The target was a protein-tyrosine-phosphatase from Brevibacterium, or possibly one domain of it.

Target sequence: MPDSFTVLNVCTGNLCRSPLAASVLAQRFADISEIRLHSAGTRAALGRPVPGEAREVAGFMGAIDIRTHRARQVSEEMLSGADVVLAMTREHRRVLVELNPRVVRRAFTIRELASLAALTTDEEIIRQGALPTADRVTRLRAAVEAAARRRSHRRSQDRPADDVIDPFGCDREIYALAALQLAPAIEGVAVLFQRALNLGDGR

Starting minibinder, 71 residues: MKLSKGDRKLLKIIKKALKLLKNLPGGSKDAKELFEKLPTYAEIFEKQGEDDDDDDDVDEAVEIFKKALKQ

Structure prediction before any mutation:
Amino acid sequence: MPDSFTVLNVCTGNLCRSPLAASVLAQRFADISEIRLHSAGTRAALGRPVPGEAREVAGFMGAIDIRTHRARQVSEEMLSGADVVLAMTREHRRVLVELNPRVVRRAFTIRELASLAALTTDEEIIRQGALPTADRVTRLRAAVEAAARRRSHRRSQDRPADDVIDPFGCDREIYALAALQLAPAIEGVAVLFQRALNLGDGR
Amino acid sequence: MKLSKGDRKLLKIIKKALKLLKNLPGGSKDAKELFEKLPTYAEIFEKQGEDDDDDDDVDEAVEIFKKALKQ
């Protein structure tokens, strides 16, 4: 099978936060066939589509084709197949690591990874294996590993900043808050991946 | 539910912006502009978010939003 870089986004119901993040990232990297974006829930509303409020937010964020999404339950196998796991909250990350401890080093909250990415230099990504001759998947894995090594350097004063609020069943202001927590985090993660891809370009 | 300092500022901005939209003729239509413009205001606000003067920053962001709505 061709090598791929799999990103698994996880929230509770797999209705709002994780499908949105997966779809925005998938749109950003639509031309990079090695990147596969998925989402799942820790207690999924199995088979249900993204609700209207979340679809509206997805439209503003450029996730055009979220209408085909159907909620699905995270499994140990999905976690094993992921190169990086993006949980929407610290509690989600804890549950996922308990389900499959092999993901402990490559599971983050999405806001956590974005903050680690901001601390991570291109030299550190290269040091982890993003050489000019390396393929895209190797470079992407190197970026995740470089960011993971920055965990010890991050300030820990504001740990609630690692969580994306659950908007399900809430007023529009909570949906707006969730979107504004997610958008910069998605952008930070996207920039990290793009940096890894560009390092191999040689130009 | 515990929110970070930055997220509390964001929620204050969102609440004030939604109240402004509610008071405008055709206000539900303007909600799309709110979502489209909030990331810009939040980004500006986060650059200044280490200060303890949260209410002044919130009021400034809301005034910028008010001006954008008149466009």

The site was mostly helical, with the target's hydrophobic Phe60, Ala176, Leu177 and Leu180 flanked by its charged Arg111 and Glu173. The starting binder met it mainly through the N-terminal loop and helix 1, with a smaller contribution from helix 2. All structures and outcomes here were computed by comparing predicted complexes, and none was measured. Each design was made from the current lead, meaning the best binder up to that point, and judged against it.

## Design 1: position 43

Changing glutamate 43 to phenylalanine weakened predicted binding relative to the starting binder. This helix 2 glutamate had no consistent contact with the target, so no lost interaction explained the result. The variant could not be placed reliably on the target.

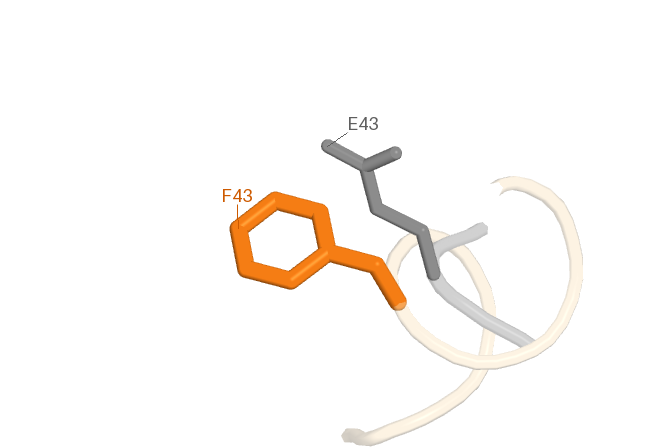
Glutamate 43 to phenylalanine, with the old side chain gray and the new one orange; target residues, blue in other close-ups, are too distant to be drawn. Each close-up shows one of several predicted models, with close polar atoms joined by dashes; the description keeps to bonds found in a majority of the models.

## Design 2: position 7

The edit of aspartate 7 to arginine loosened the binder's modelled grip. Asp7, in helix 1, had formed a salt bridge with the target's Arg111 and a hydrogen bond to its Gln181. The new binding arrangement was uncertain, but reversing the charge probably replaced attraction to Arg111 with repulsion.

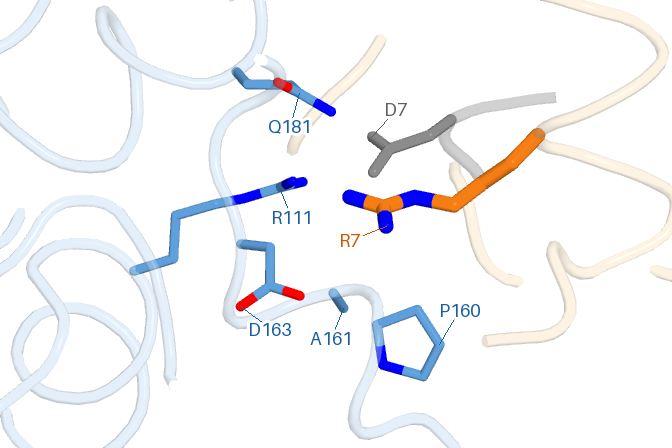
Aspartate 7 to arginine, overlaid on the lead's pose, with target Arg111, Asp163 and Gln181.

## Design 3: positions 10 and 18

With leucine 10 to isoleucine and leucine 18 to methionine, the target was expected to be held more weakly. In helix 1, Leu10 had rested on the target's Leu177 and Leu180, and Leu18 on its Glu173. Both replacements were hydrophobic, suggesting that shape mattered, but the complex was poorly defined and neither edit was tested alone.

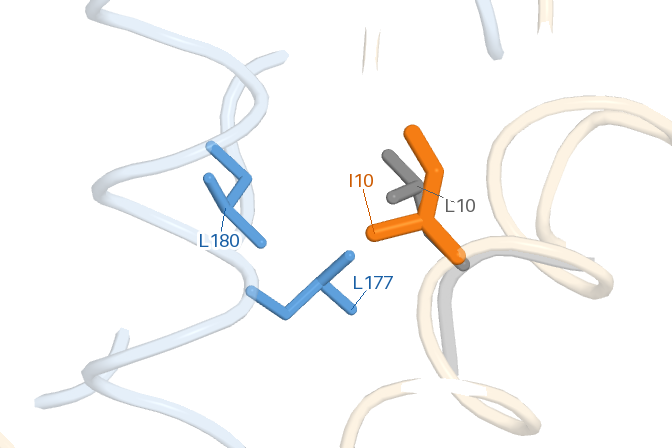
Leucine 10 to isoleucine, with target Leu177 and Leu180.

## Design 4: position 7

A binder carrying aspartate 7 to glutamate underperformed the current lead in the prediction. Glutamate kept the negative charge but added a methylene group. No dependable pose emerged, though the extra length may have suited the target's Arg111 and Gln181 less well.

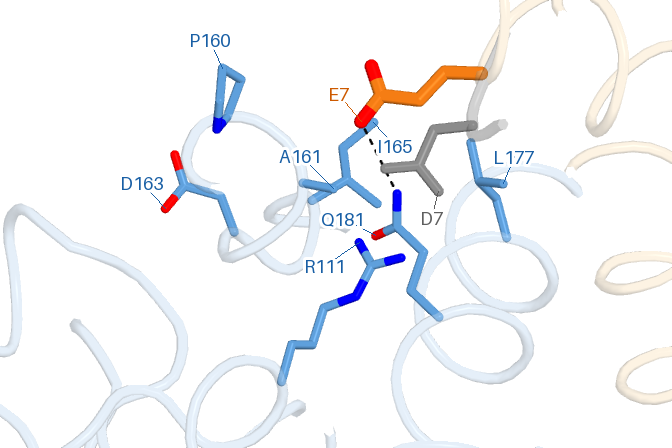
Aspartate 7 to glutamate, with target Arg111, Leu177 and Gln181.

## Design 5: positions 2 and 7

Lysine 2 to arginine with aspartate 7 to asparagine greatly weakened computed binding. Lys2, in the binder's opening loop, had touched the target's Pro160. Asparagine is about the size of aspartate but cannot form its salt bridge to target Arg111. That was a plausible cause, although the second edit and an unresolved pose left it open.

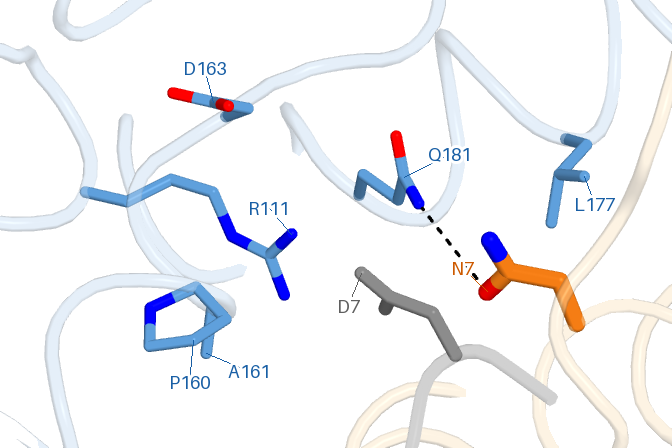
Aspartate 7 to asparagine, with target Arg111, Pro160 and Gln181.

## Design 6: positions 7 and 11

Introducing aspartate 7 to glutamine and leucine 11 to tyrosine sharply loosened the predicted grip. The first edit removed the charge facing the target's Arg111, and the second put a bulky ring where leucine had fitted against its Leu177. Either could have contributed, and the new contacts could not be read with confidence.

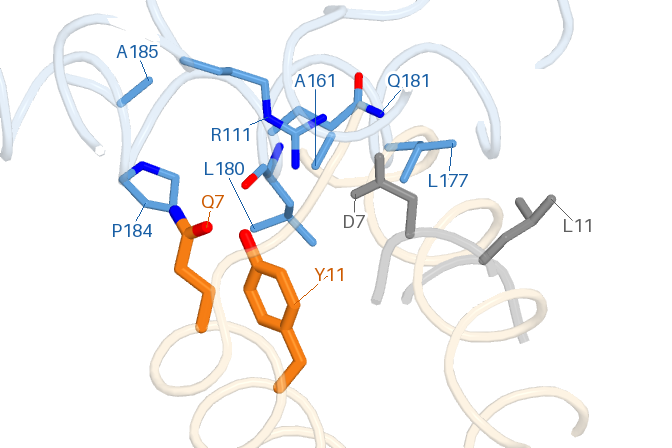
Aspartate 7 to glutamine and leucine 11 to tyrosine, overlaid on the lead's pose, with target Arg111, Leu177, Leu180 and Gln181.

## Design 7: positions 11, 35 and 38

After leucine 11 to isoleucine, phenylalanine 35 to methionine and leucine 38 to tryptophan, the modelled hold on the target was weaker. Leu11 had met target Leu177. In helix 2, Phe35 had lain against the target's Phe60 and Ala176, while Leu38 only grazed its Leu180. Reshaping all three may have spoiled the hydrophobic fit, but there was no trustworthy pose to show how.

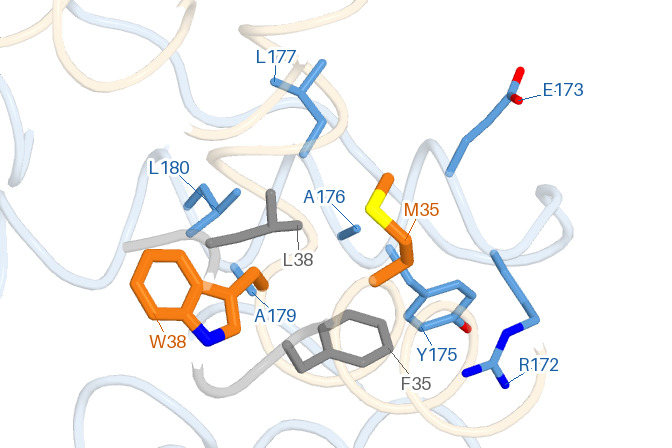
Phenylalanine 35 to methionine and leucine 38 to tryptophan, overlaid on the lead's pose, with target Ala176, Leu177, Ala179 and Leu180.

## Design 8: positions 2, 7 and 32

The combination of lysine 2 to glutamine, aspartate 7 to tryptophan and lysine 32 to asparagine was predicted to fall far short of the current lead. The original residues had contacted the target's Pro160, Arg111 and Phe60, respectively. The variant's placement was doubtful, but losing the Asp7 salt bridge was again a likely contributor.

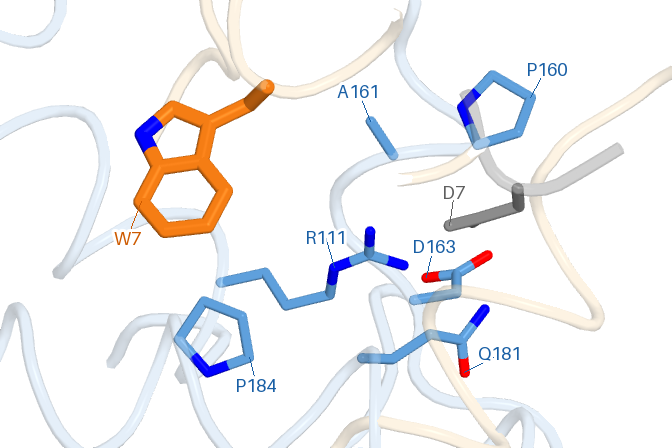
Aspartate 7 to tryptophan, overlaid on the lead's pose, with target Arg111, Pro160 and Gln181.

## Design 9: positions 11 and 32

Leucine 11 to asparagine with lysine 32 to tyrosine weakened predicted binding. A small polar group replaced the leucine on target Leu177, probably costing hydrophobic contact. The complex was too uncertain to tell whether the tyrosine engaged target Phe60, as the lysine had.

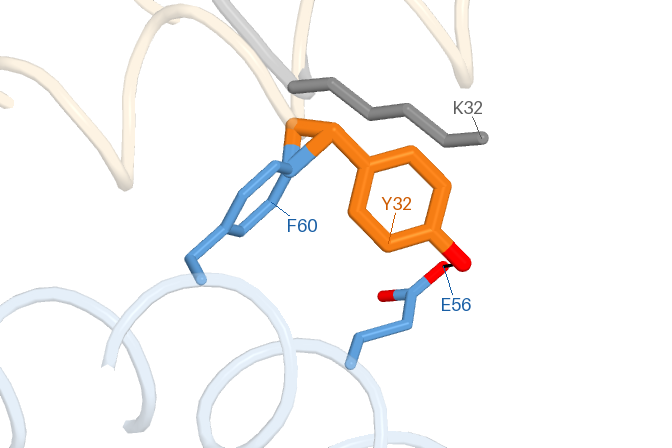
Lysine 32 to tyrosine, with target Glu56 and Phe60.

## Design 10: position 11

Changing leucine 11 to glutamate loosened the computed grip. No reliable pose was found, but a carboxylate would be a poor partner for the target's Leu177 and might be repelled by its nearby Glu173. The starting binder remained the current lead.

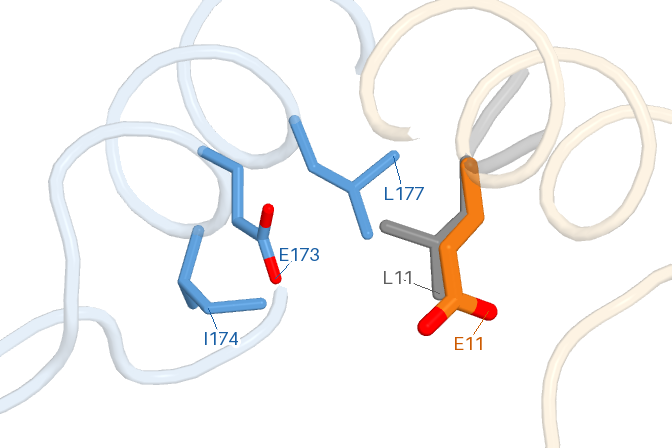
Leucine 11 to glutamate, with target Glu173, Ile174 and Leu177.

## Design 11: positions 18, 31 and 39

With leucine 18 to phenylalanine, alanine 31 to leucine and proline 39 to lysine, the target was expected to be held more tightly. Phe18 kept the contact with target Glu173 and added Arg172. Leu31 settled against target Phe60, whereas the alanine had only brushed Arg172. Lys39 lightly touched target Leu180, where the proline had made no lasting contact.

Elsewhere in helix 2, Phe35 traded the target's Ala176 for Met61, Ala42 reached its Leu180, and Glu46 formed a salt bridge with its Arg111. Removing a proline may have regularized the helix while the larger side chains filled gaps, but their shares could not be separated. All three edits were carried forward.

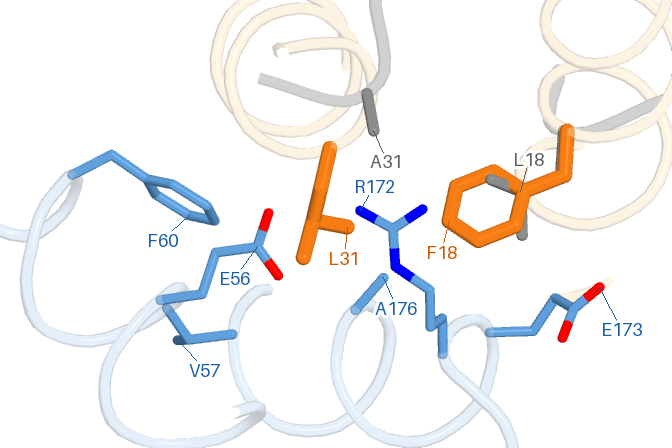
Leucine 18 to phenylalanine and alanine 31 to leucine, with target Phe60, Arg172 and Glu173.

## Design 12: position 43

Given glutamate 43 to phenylalanine, the binder outperformed the current lead in the prediction. The glutamate had just skimmed the target's Pro184, whereas the ring lay across its Ala183, Pro184 and Glu187. Binder Glu46 also gained contact with Pro184. The same edit had been unfavorable in design 1, so its benefit probably depended on helix 2 already sitting close to this surface. It was kept.

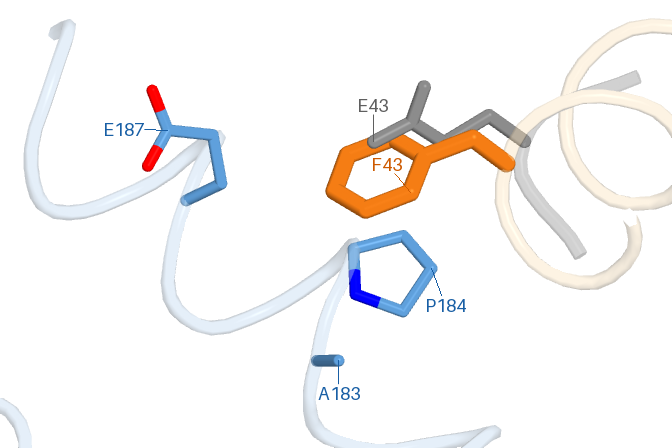
Glutamate 43 to phenylalanine, with target Ala183, Pro184 and Glu187.

## Design 13: positions 28 and 32

Serine 28 to glutamate with lysine 32 to proline improved modelled binding. The serine had no regular partner, but Glu28 formed a salt bridge with the target's Arg172, despite also approaching its like-charged Glu56. Pro32 retained the lysine's contact with target Phe60. The new charge pair may have helped, as may a rigid proline early in helix 2, but neither was isolated. Both edits joined the current lead.

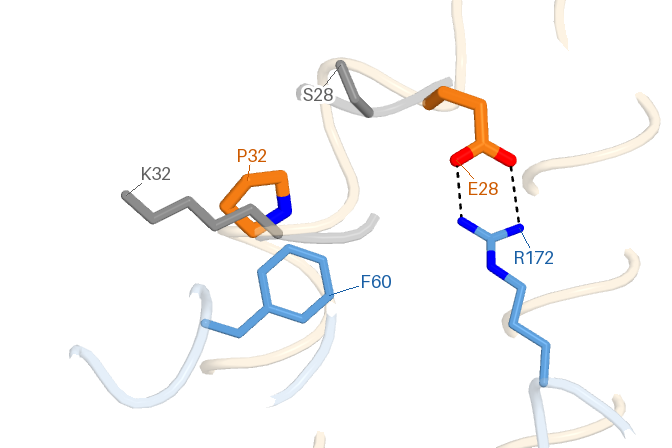
Lysine 32 to proline and serine 28 to glutamate, with target Phe60 and Arg172.

## Design 14: positions 28, 35 and 46

Grafting glutamate 28 to aspartate, phenylalanine 35 to isoleucine and glutamate 46 to methionine onto the current lead greatly loosened its predicted grip. The shorter Asp28 no longer reached target Arg172. Met46 stayed on target Pro184 but lost the salt bridge to Arg111. Ile35 touched the target's Ala176, Ala179 and Leu180 but left Phe60 and Met61. Binder Leu31 and Phe43 also parted from target Phe60 and Ala183, respectively. Both lost charge pairs and poorer packing could have contributed, and the edits were dropped.

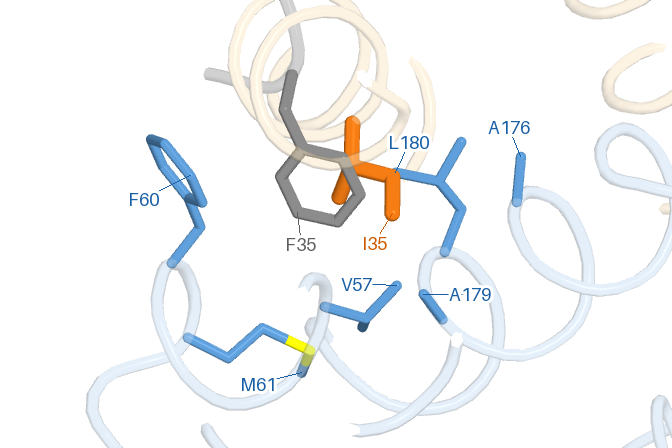
Phenylalanine 35 to isoleucine, with target Phe60, Met61, Ala176, Ala179 and Leu180.

## Design 15: positions 24 and 35

With leucine 24 to isoleucine and phenylalanine 35 to tryptophan, the target was predicted to be held about as tightly as before. Loop position 24 had no stable target contact in either form. Trp35 kept the phenylalanine's partners and added the target's Val57 and Ala176, while binder Met1 and Ala42 lost touch with target Asp163 and Pro184, respectively. The patch seemed to accept a larger ring without net benefit, and the current lead stood.

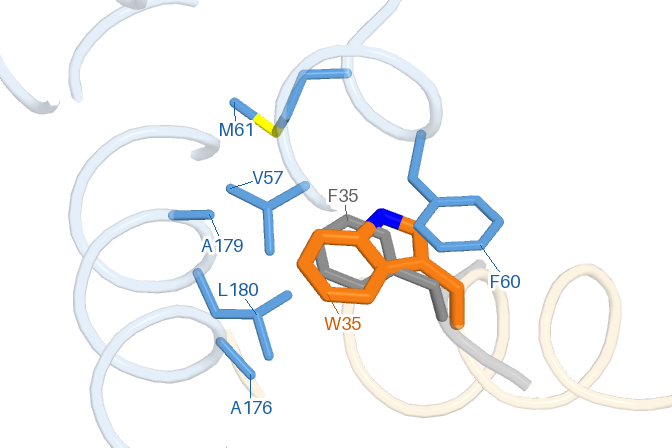
Phenylalanine 35 to tryptophan, with target Val57, Phe60, Met61, Ala176, Ala179 and Leu180.

## Design 16: position 35

Assessed alone, phenylalanine 35 to isoleucine left the binder far behind the current lead in computed binding. Ile35 kept the target's Phe60 and Leu180 but exchanged Met61 and Ala179 for Val57 and Ala176. Binder Leu31 came away from target Phe60, and Lys39 from Leu180. New contacts from binder Ser4 to target Pro160 and Glu36 to Phe60 did not compensate, nor did binder Glu28 moving away from target Glu56. A smaller, branched side chain probably could not seat helix 2 as an aromatic ring did, which could also explain much of the loss in design 14. The edit was not kept.

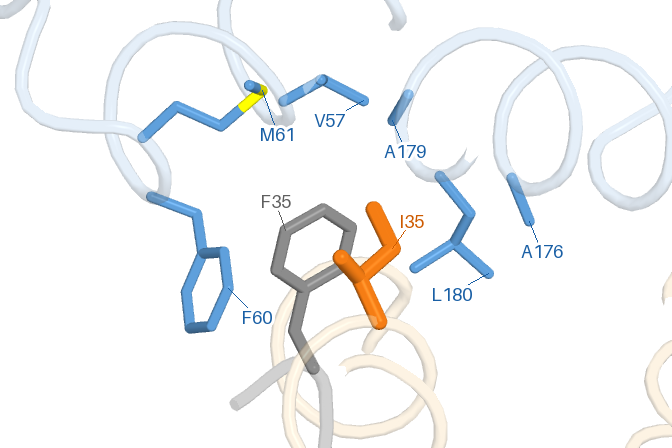
Phenylalanine 35 to isoleucine, with target Val57, Phe60, Met61, Ala176, Ala179 and Leu180.

## The overall lead

Design 13 was the best overall, with a confidently modelled interface and far better predicted binding than the start. It carried Phe18, Glu28, Leu31, Pro32, Lys39 and Phe43.

Final sequence: MKLSKGDRKLLKIIKKAFKLLKNLPGGEKDLPELFEKLKTYAFIFEKQGEDDDDDDDVDEAVEIFKKALKQ

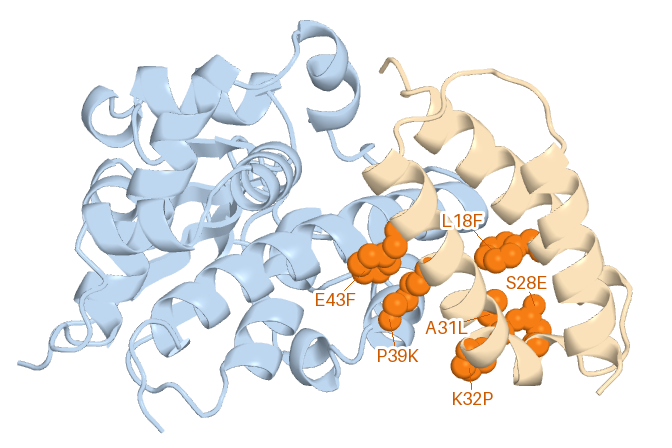
The whole final complex, with the target pale blue, the binder pale orange and side chains that differ from the start as orange spheres.

## What the predictions favored

The predictions favored two binder helices covering a hydrophobic surface, with acidic side chains meeting the target's arginines. In helix 1, that meant aspartate at 7 for target Arg111 and Gln181, Leu10, Leu11 and Ile14 around target Leu177, and Phe18 along target Arg172 and Glu173. In helix 2, the clearest preferences were an aromatic ring at 35, among the target's Phe60, Met61 and Leu180, and phenylalanine at 43 over its Pro184, the latter only after the edits at 18, 31 and 39. Leucine at 31 against target Phe60, and glutamates at 28 and 46 for target Arg172 and Arg111, had support only from combined edits.

The predictions argued against replacing Asp7, even with glutamate, and against polar or differently shaped side chains at 11, although only glutamate was tried there alone. Isoleucine in place of the ring at 35 was strongly disfavored.